# Editing a nanobody against FK506-binding protein 2

The target was the PPIase FKBP-type domain of FK506-binding protein 2 from Emericella nidulans.

Target sequence: GDTVKMHYRGTLAEDGSQFDASYDRGTPFKFKLGAGRVIKGWDEGLLDMCVGEKRTLTIPPEYGYGDRGIGPIPGGATLIFQTELLEIE

Starting nanobody (numbered sequentially, not by an antibody scheme): QVQLQESGGGLVQPGGSLRLSCAASGSIENMDALGWYRQPPGKQREWVATISFQEGKYYADSVKGRFAISRDNAKNTVYLQMNDLKPEDTAVYYCNALKHDDESWGQGTQVTVSS

Folding the sequences together gives this model.
């Protein structure tokens, strides 16, 4: 239930292409963990992180954007997120 | 599932602008993604723009630099600002919301770009 600030980089497992990165925007992403504010793979995969920890998540489509996708992310895509926890508020 | 209703379509001359709105029956704050798609006459539906839960904004190449997606969570509304419109932008525009496996579509709003 904690509010966290994180940097992340998202890539497609199939070809390694980057679809998003907080580093490119220069601003960490802030959200309440475990509260349904993010995709399922994030809410479950980021539990118990420590400040300063870097964690790589491999998210199957059922925990990500499913069979439909969201435009730049094709349906059925497995997502790789490299995450870094900066702060717990 | 939320219910989605688009508005703001119409007839506009080439080079003109329109702002589409998509009103949701419930909260859009926790959606995994919100987006706009379009179906040109006689063609299959195609992707136009997406805003993700991380506020990442993505556009089809054909509309980059001319269209801007945004959202207002307090009003449960998604917007598509369309500038420098071209006849090729003529289509029915659909709003879409995705939460896990739950997908919602609006009924569409017609945009016609013609002199």
């Amino acid at each position: 239930g904690d509010t966290v600030k994180m940097h992340y980089r998202g890539t497609l497992a199939e070809d390694g292409s980057q679809f998003d990165a907080s580093y490119d925007r220069g601003t960490p992403f802030k959200f309440k963990l475990g509260a349904g504010r993010v995709i399922k793979g994030w809410d479950e995969g980021l539990l118990d992180m420590c400040v300063g920890e870097k964690r790589t998540l491999t998210i199957p489509p059922e925990y990500g954007y499913g069979d439909r996708g969201i435009g730049p992310i094709p349906g059925g895509a497995t997502l790789i997120f490299q995450t870094e926890l900066l702060e717990i508020e | 599932q939320v219910q989605l209703q688009e508005s703001g379509g119409g007839l506009v001359q080439p080079g003109g602008s329109l702002r589409l709105s998509c009103a949701a029956s419930g909260s859009i704050e926790n959606m995994d993604a919100l987006g706009w798609y379009r179906q040109p006459p006689g063609k299959q539906r195609e992707w136009v723009a997406t805003i993700s839960f991380q506020e990442g904004k993505y556009y089809a190449d054909s509309v980059k630099g001319r269209f801007a997606i945004s959202r207002d969570n307090a009003k449960n509304t998604v917007y598509l600002q369309m500038n420098d419109l071209k006849p090729e932008d003529t289509a029915v525009y659909y709003c879409n919301a995705l939460k896990h496996d739950d997908e919602s579509w609006g009924q569409g709003t017609q945009v016609t770009v013609s002199s």

All structures and outcomes here are a model's predictions, unverified by experiment.

## N30H/Y58D

N30 in CDR1 hydrogen-bonded to target R37, while Y58 in CDR2 bonded to target D20 and lay against P72. The candidate was predicted to bind worse than the starting design, which remained the reference. No reliable pose emerged, though aspartate could plausibly have repelled target D20.

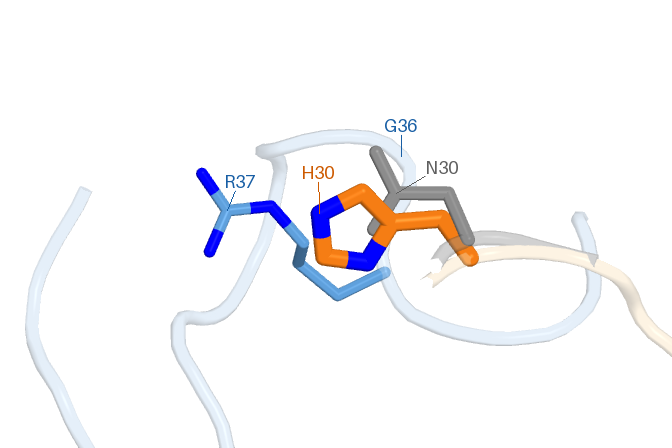
N30H near target G36 and R37, with the old side chain gray, the new one orange and target residues blue. Each close-up shows one of several predicted models, with close polar atoms joined by dashes; the text follows the consensus of the predictions, so the two can differ.

## Q54L/D101N

Q54 in CDR2 touched target Y8 and F29; D101 in CDR3 had no steady partner. With both edits applied, predicted binding was greatly enhanced, and this became the reference. L54 added contacts with target W42 and F81 and a backbone hydrogen bond to R25, while N101 only grazed the target. Leucine probably suited this aromatic pocket better than polar glutamine, although neither edit was tested alone.

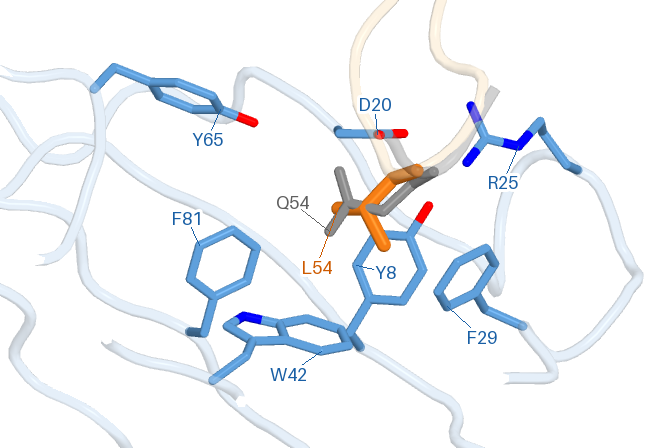
Q54L among target Y8, F29, W42 and F81.

## A33Q/L54N

A33 in CDR1 rested on target I70, and L54 occupied the aromatic pocket. Relative to the reference, the modelled interaction was much weaker. There was no dependable pose to inspect, but both edits put polar amides against hydrophobic surfaces, a likely cost.

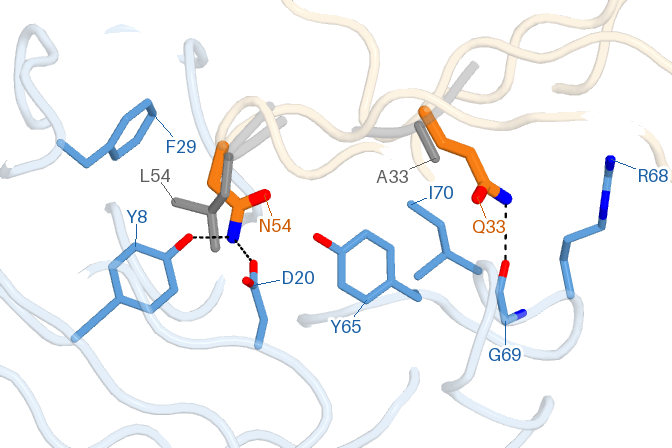
L54N and A33Q near target Y8, F29 and I70.

## S52G/N96K

S52 in CDR2 brushed target Y65 and I70, and N96 in CDR3 hydrogen-bonded to target R68. This candidate underperformed the reference in the model. G52 made little contact, and K96 lost the bond, perhaps because lysine cannot accept one from arginine and shares its charge.

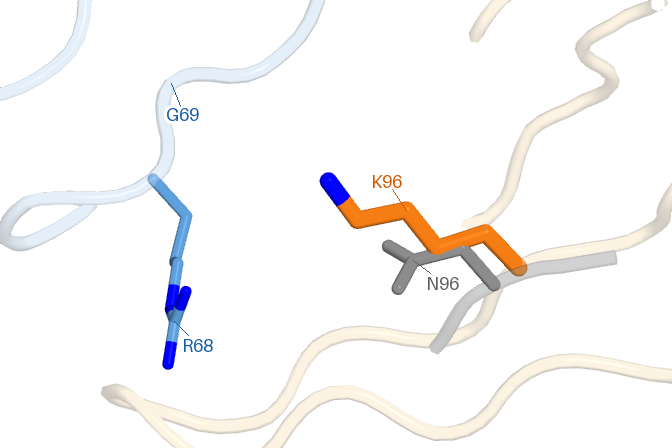
N96K beside target R68 and G69.

## G56L/Y58K

G56 in CDR2 skimmed target D20 and R25. Y58 hydrogen-bonded to target D20 and the F19 backbone, and touched P72. Predicted affinity fell when the binder carried these edits. L56 reached target F19 and D20, but K58 kept only P72, and binder T50 lost its bond to the target I70 backbone. Removing the ring at 58 may have outweighed the new packing.

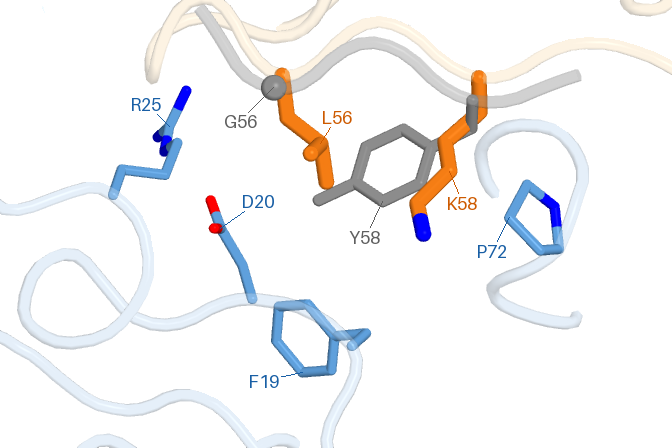
Y58K and G56L near target F19, D20 and P72.

## S52T/G56K

Both old residues sat at the fringe of contact, S52 by target Y65 and I70, G56 by target D20 and R25. The pair improved computed affinity and became the reference. T52 still made only light contact, whereas K56 settled against target D20. Favorable charge there may have offset the nearby positive R25 on the target.

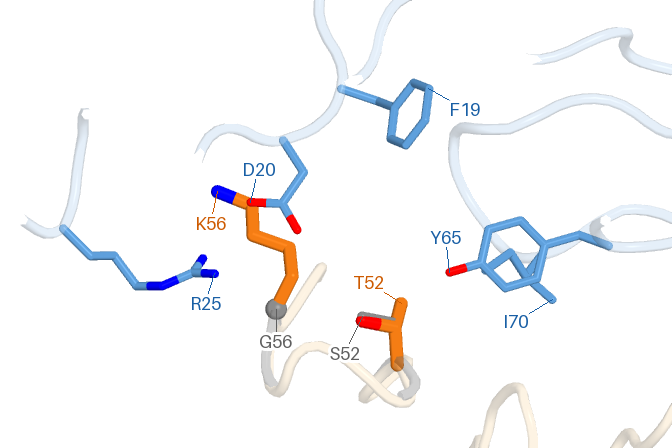
G56K and S52T near target D20, R25, Y65 and I70.

## F53L/E103D

F53 in CDR2 nestled among target F29, V38, I39, W42 and Y65, and E103 in CDR3 formed a salt bridge with target R68. The prediction was a far worse binder. D103 kept the bridge, but L53 reached only target R37 and V38. Leucine was presumably too small to replace the ring.

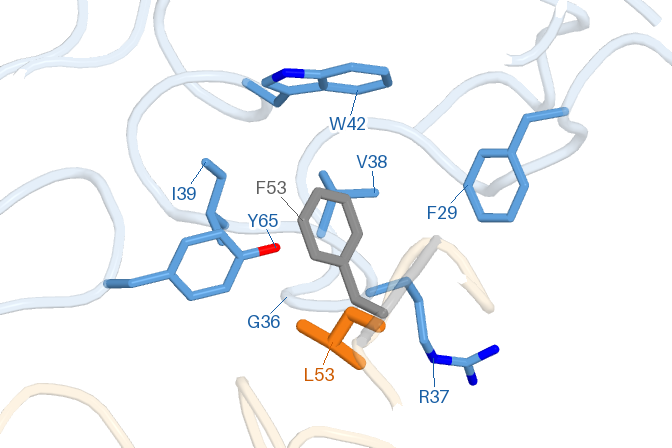
F53L among target R37, V38, I39, W42 and Y65.

## E55Y/H100N

E55 in CDR2 had no stable contact, and H100 in CDR3 leaned on target K40. With these edits, modelled binding was enhanced, giving a new reference. Y55 and N100 barely reached target F29 and K40, respectively, so their own contacts explained little. Binder N101 gained a hydrogen bond to target D67, which may have helped.

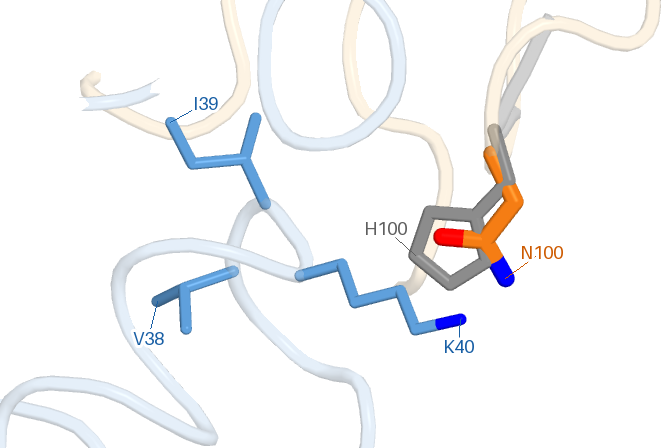
H100N beside target V38, I39 and K40.

## L98A/N100I

L98 in CDR3 lay against target Y65, while N100 grazed target K40. The edits made the predicted interaction much weaker than the reference's. A98 touched target R68 instead, and I100 met K40 and E62. Binder A33, W47 and W105 also lost contacts, suggesting a wider shift at the interface.

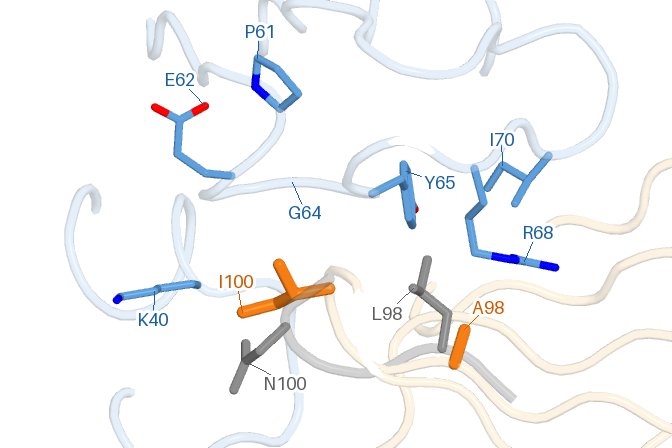
N100I and L98A near target K40, E62, Y65 and R68.

## T52S/L54G

T52 by then rested on target Y65, and L54 contacted target Y8, F29, W42 and F81. The resulting binder was predicted to trail the reference. S52 made only glancing contacts. G54 retained the backbone bond to target R25 but vacated the pocket, probably the greater loss.

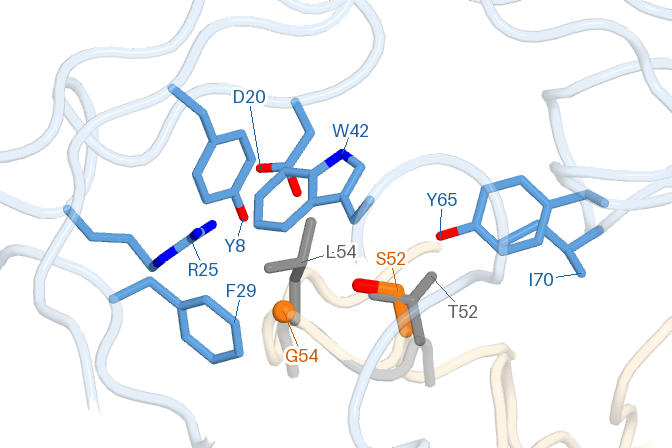
L54G and T52S near target Y8, R25, F29, W42 and Y65.

## F53Y/Y55F

F53 touched target V38, I39, W42 and Y65, while Y55 brushed target F29. Expected affinity dropped with these edits. Y53 kept those partners and hydrogen-bonded to target W42, and F55 packed against target F29. The contacts did not explain the drop, though burying a hydroxyl can cost more than one hydrogen bond repays.

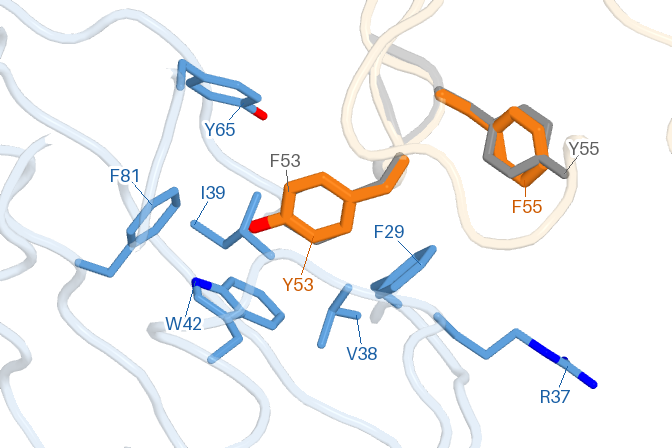
F53Y and Y55F near target F29, V38, I39, W42 and Y65.

## L98Y/E103T

L98 contacted target Y65, and E103 paired with target R68. Together the edits weakened predicted affinity. Y98 touched target Y65 and I70 and bonded to the Y65 and G66 backbone, but T103 had no steady partner. Losing the salt bridge, along with packing by binder T50 and T52, likely outweighed those gains.

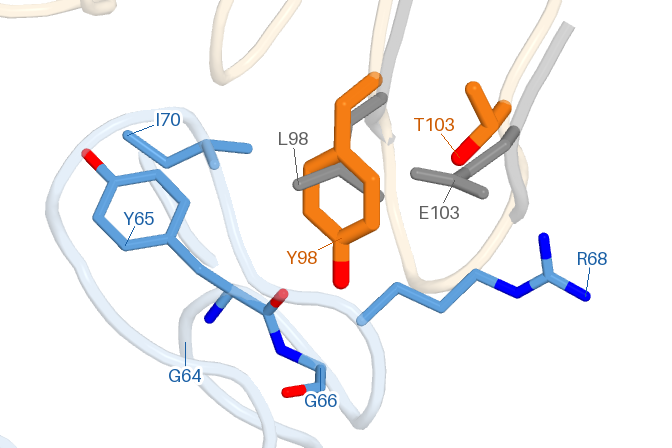
L98Y and E103T near target Y65, G66, R68 and I70.

## N30F/K56L

N30 touched target G36 and hydrogen-bonded to R37; K56 lay against target D20, near R25. The model indicated a much worse binder. Both replacements still packed, but F30 could not form the hydrogen bond and L56 offered no charge to target D20. Binder L54 also lost its backbone bond to target R25. These polar interactions apparently mattered more than hydrophobic bulk.

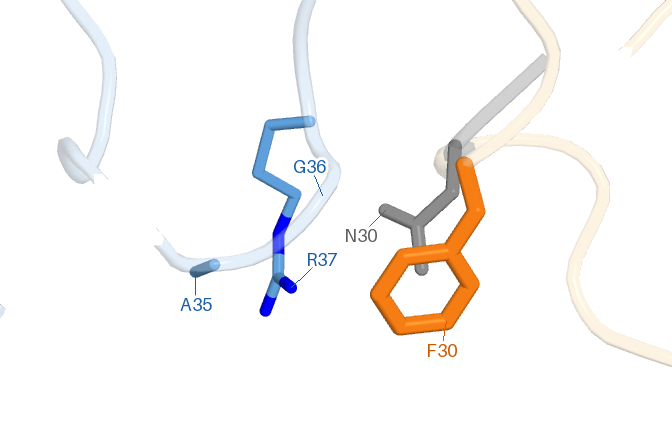
N30F beside target A35, G36 and R37.

## F53Y/L98Q

F53 sat among target V38, I39, W42 and Y65, with L98 also on target Y65. With this pair applied, predicted binding was sharply reduced. Y53 lost target W42, Q98 only skimmed the target, and binder L54 lost target F81. Added polarity probably disturbed this hydrophobic region.

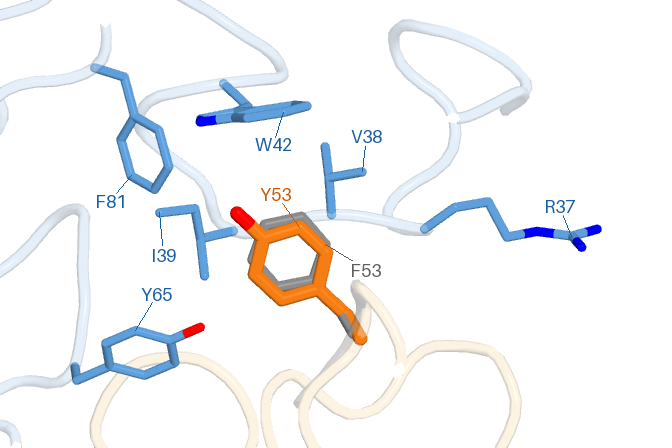
F53Y among target V38, I39, W42 and Y65.

## T52S/E103D

T52 touched target Y65, and E103 bridged to target R68. The modelled interaction was neither clearly stronger nor weaker, so the reference stayed. S52 made lighter contact, and D103 preserved the salt bridge. This tolerance suggested that L54G and F53L had driven the losses when paired with these edits earlier.

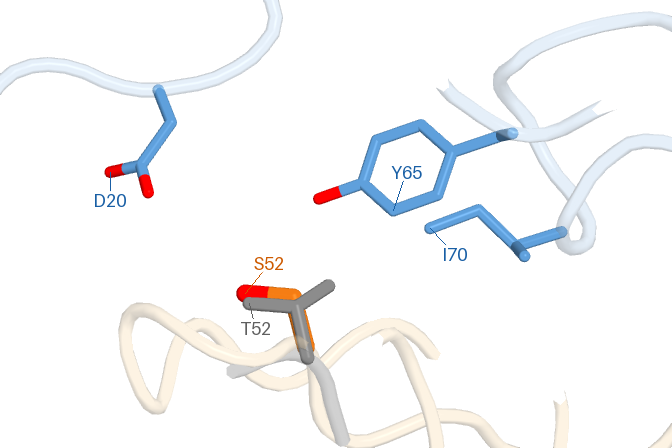
T52S near target D20, Y65 and I70.

## Y58F/E103D

Y58 hydrogen-bonded to the target F19 backbone and touched P72, while E103 paired with target R68. The candidate outperformed the reference in the prediction and replaced it. F58 gave up the bond but packed against target F19, P72 and I73, and D103 kept the bridge. Since E103D had appeared in a neutral pair, better hydrophobic packing at 58 was the likelier cause.

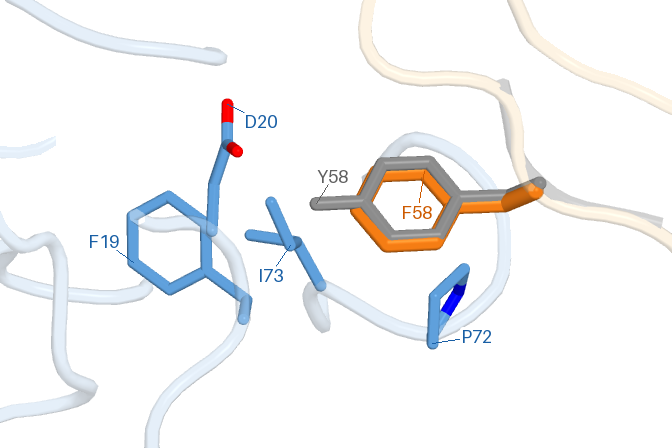
Y58F among target F19, D20, P72 and I73.

## D32Y/K99D

D32 in CDR1 touched target I39 and Y65, and K99 in CDR3 hydrogen-bonded to the target G36 backbone. Computed affinity fell with these edits. Y32 added contact with target V38 and a bond to the K40 backbone, but D99 had no steady partner. Losing lysine's bond, plus packing by binder T52, F58 and N101, may have outweighed the additions.

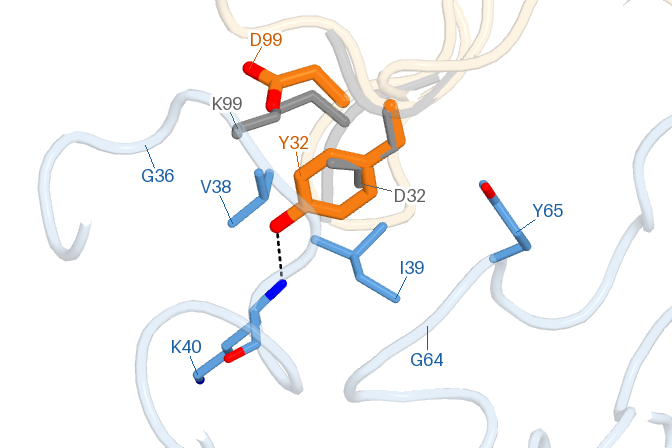
D32Y and K99D near target G36, V38, I39, K40 and Y65.

## K56Y/L98Q

K56 rested against target D20, near R25, and L98 against target Y65. This pair greatly weakened predicted affinity. Y56 still touched target D20 but lacked the complementary charge, while Q98 traded target Y65 for a bond to the G69 backbone. Both changes probably hurt, as every candidate replacing K56 or L98 had fared worse, although never with a single edit.

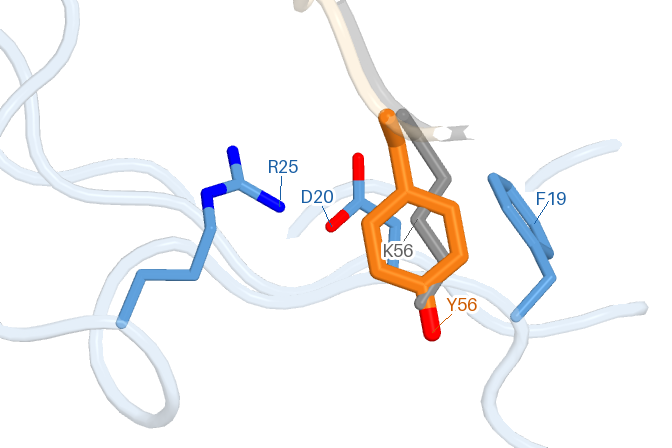
K56Y near target F19, D20 and R25.

## The best design

The best design carried S52T/Q54L/E55Y/G56K/Y58F/H100N/D101N/E103D. It was predicted to bind far better than the start, with a confidently modelled interface.

Final sequence: QVQLQESGGGLVQPGGSLRLSCAASGSIENMDALGWYRQPPGKQREWVATITFLYKKFYADSVKGRFAISRDNAKNTVYLQMNDLKPEDTAVYYCNALKNNDDSWGQGTQVTVSS

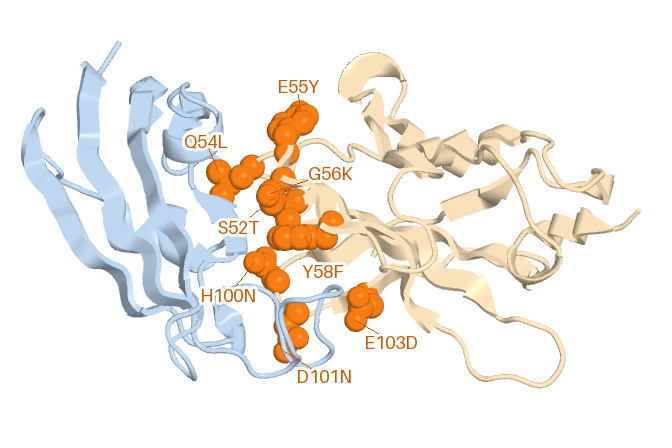
The final complex, with the target pale blue, the binder pale orange and side chains that differ from the start as orange spheres.

## What this target wants from a binder

The predictions favored a hydrophobic center supplied mainly by CDR2. That meant phenylalanine at binder position 53 against target V38, I39, W42 and Y65, leucine at 54 in the aromatic pocket, and phenylalanine at 58 against target F19, P72 and I73. Binder L98 covered target Y65, and the small A33 met target I70.

Around that center, they favored matched polar partners: binder K56 beside target D20, N30 bonding to target R37, K99 to the target G36 backbone, and N101 to target D67. Target R68 was served by binder N96 and an acid at 103, where either length appeared workable.

They disfavored smaller or more polar side chains at binder positions 53, 54 and 98, charges at 58, lysine facing target R68, and trading the polar partners for hydrophobic bulk. Extra contacts alone often failed to improve predicted binding. Because all edits came in pairs, these individual preferences remained inferences.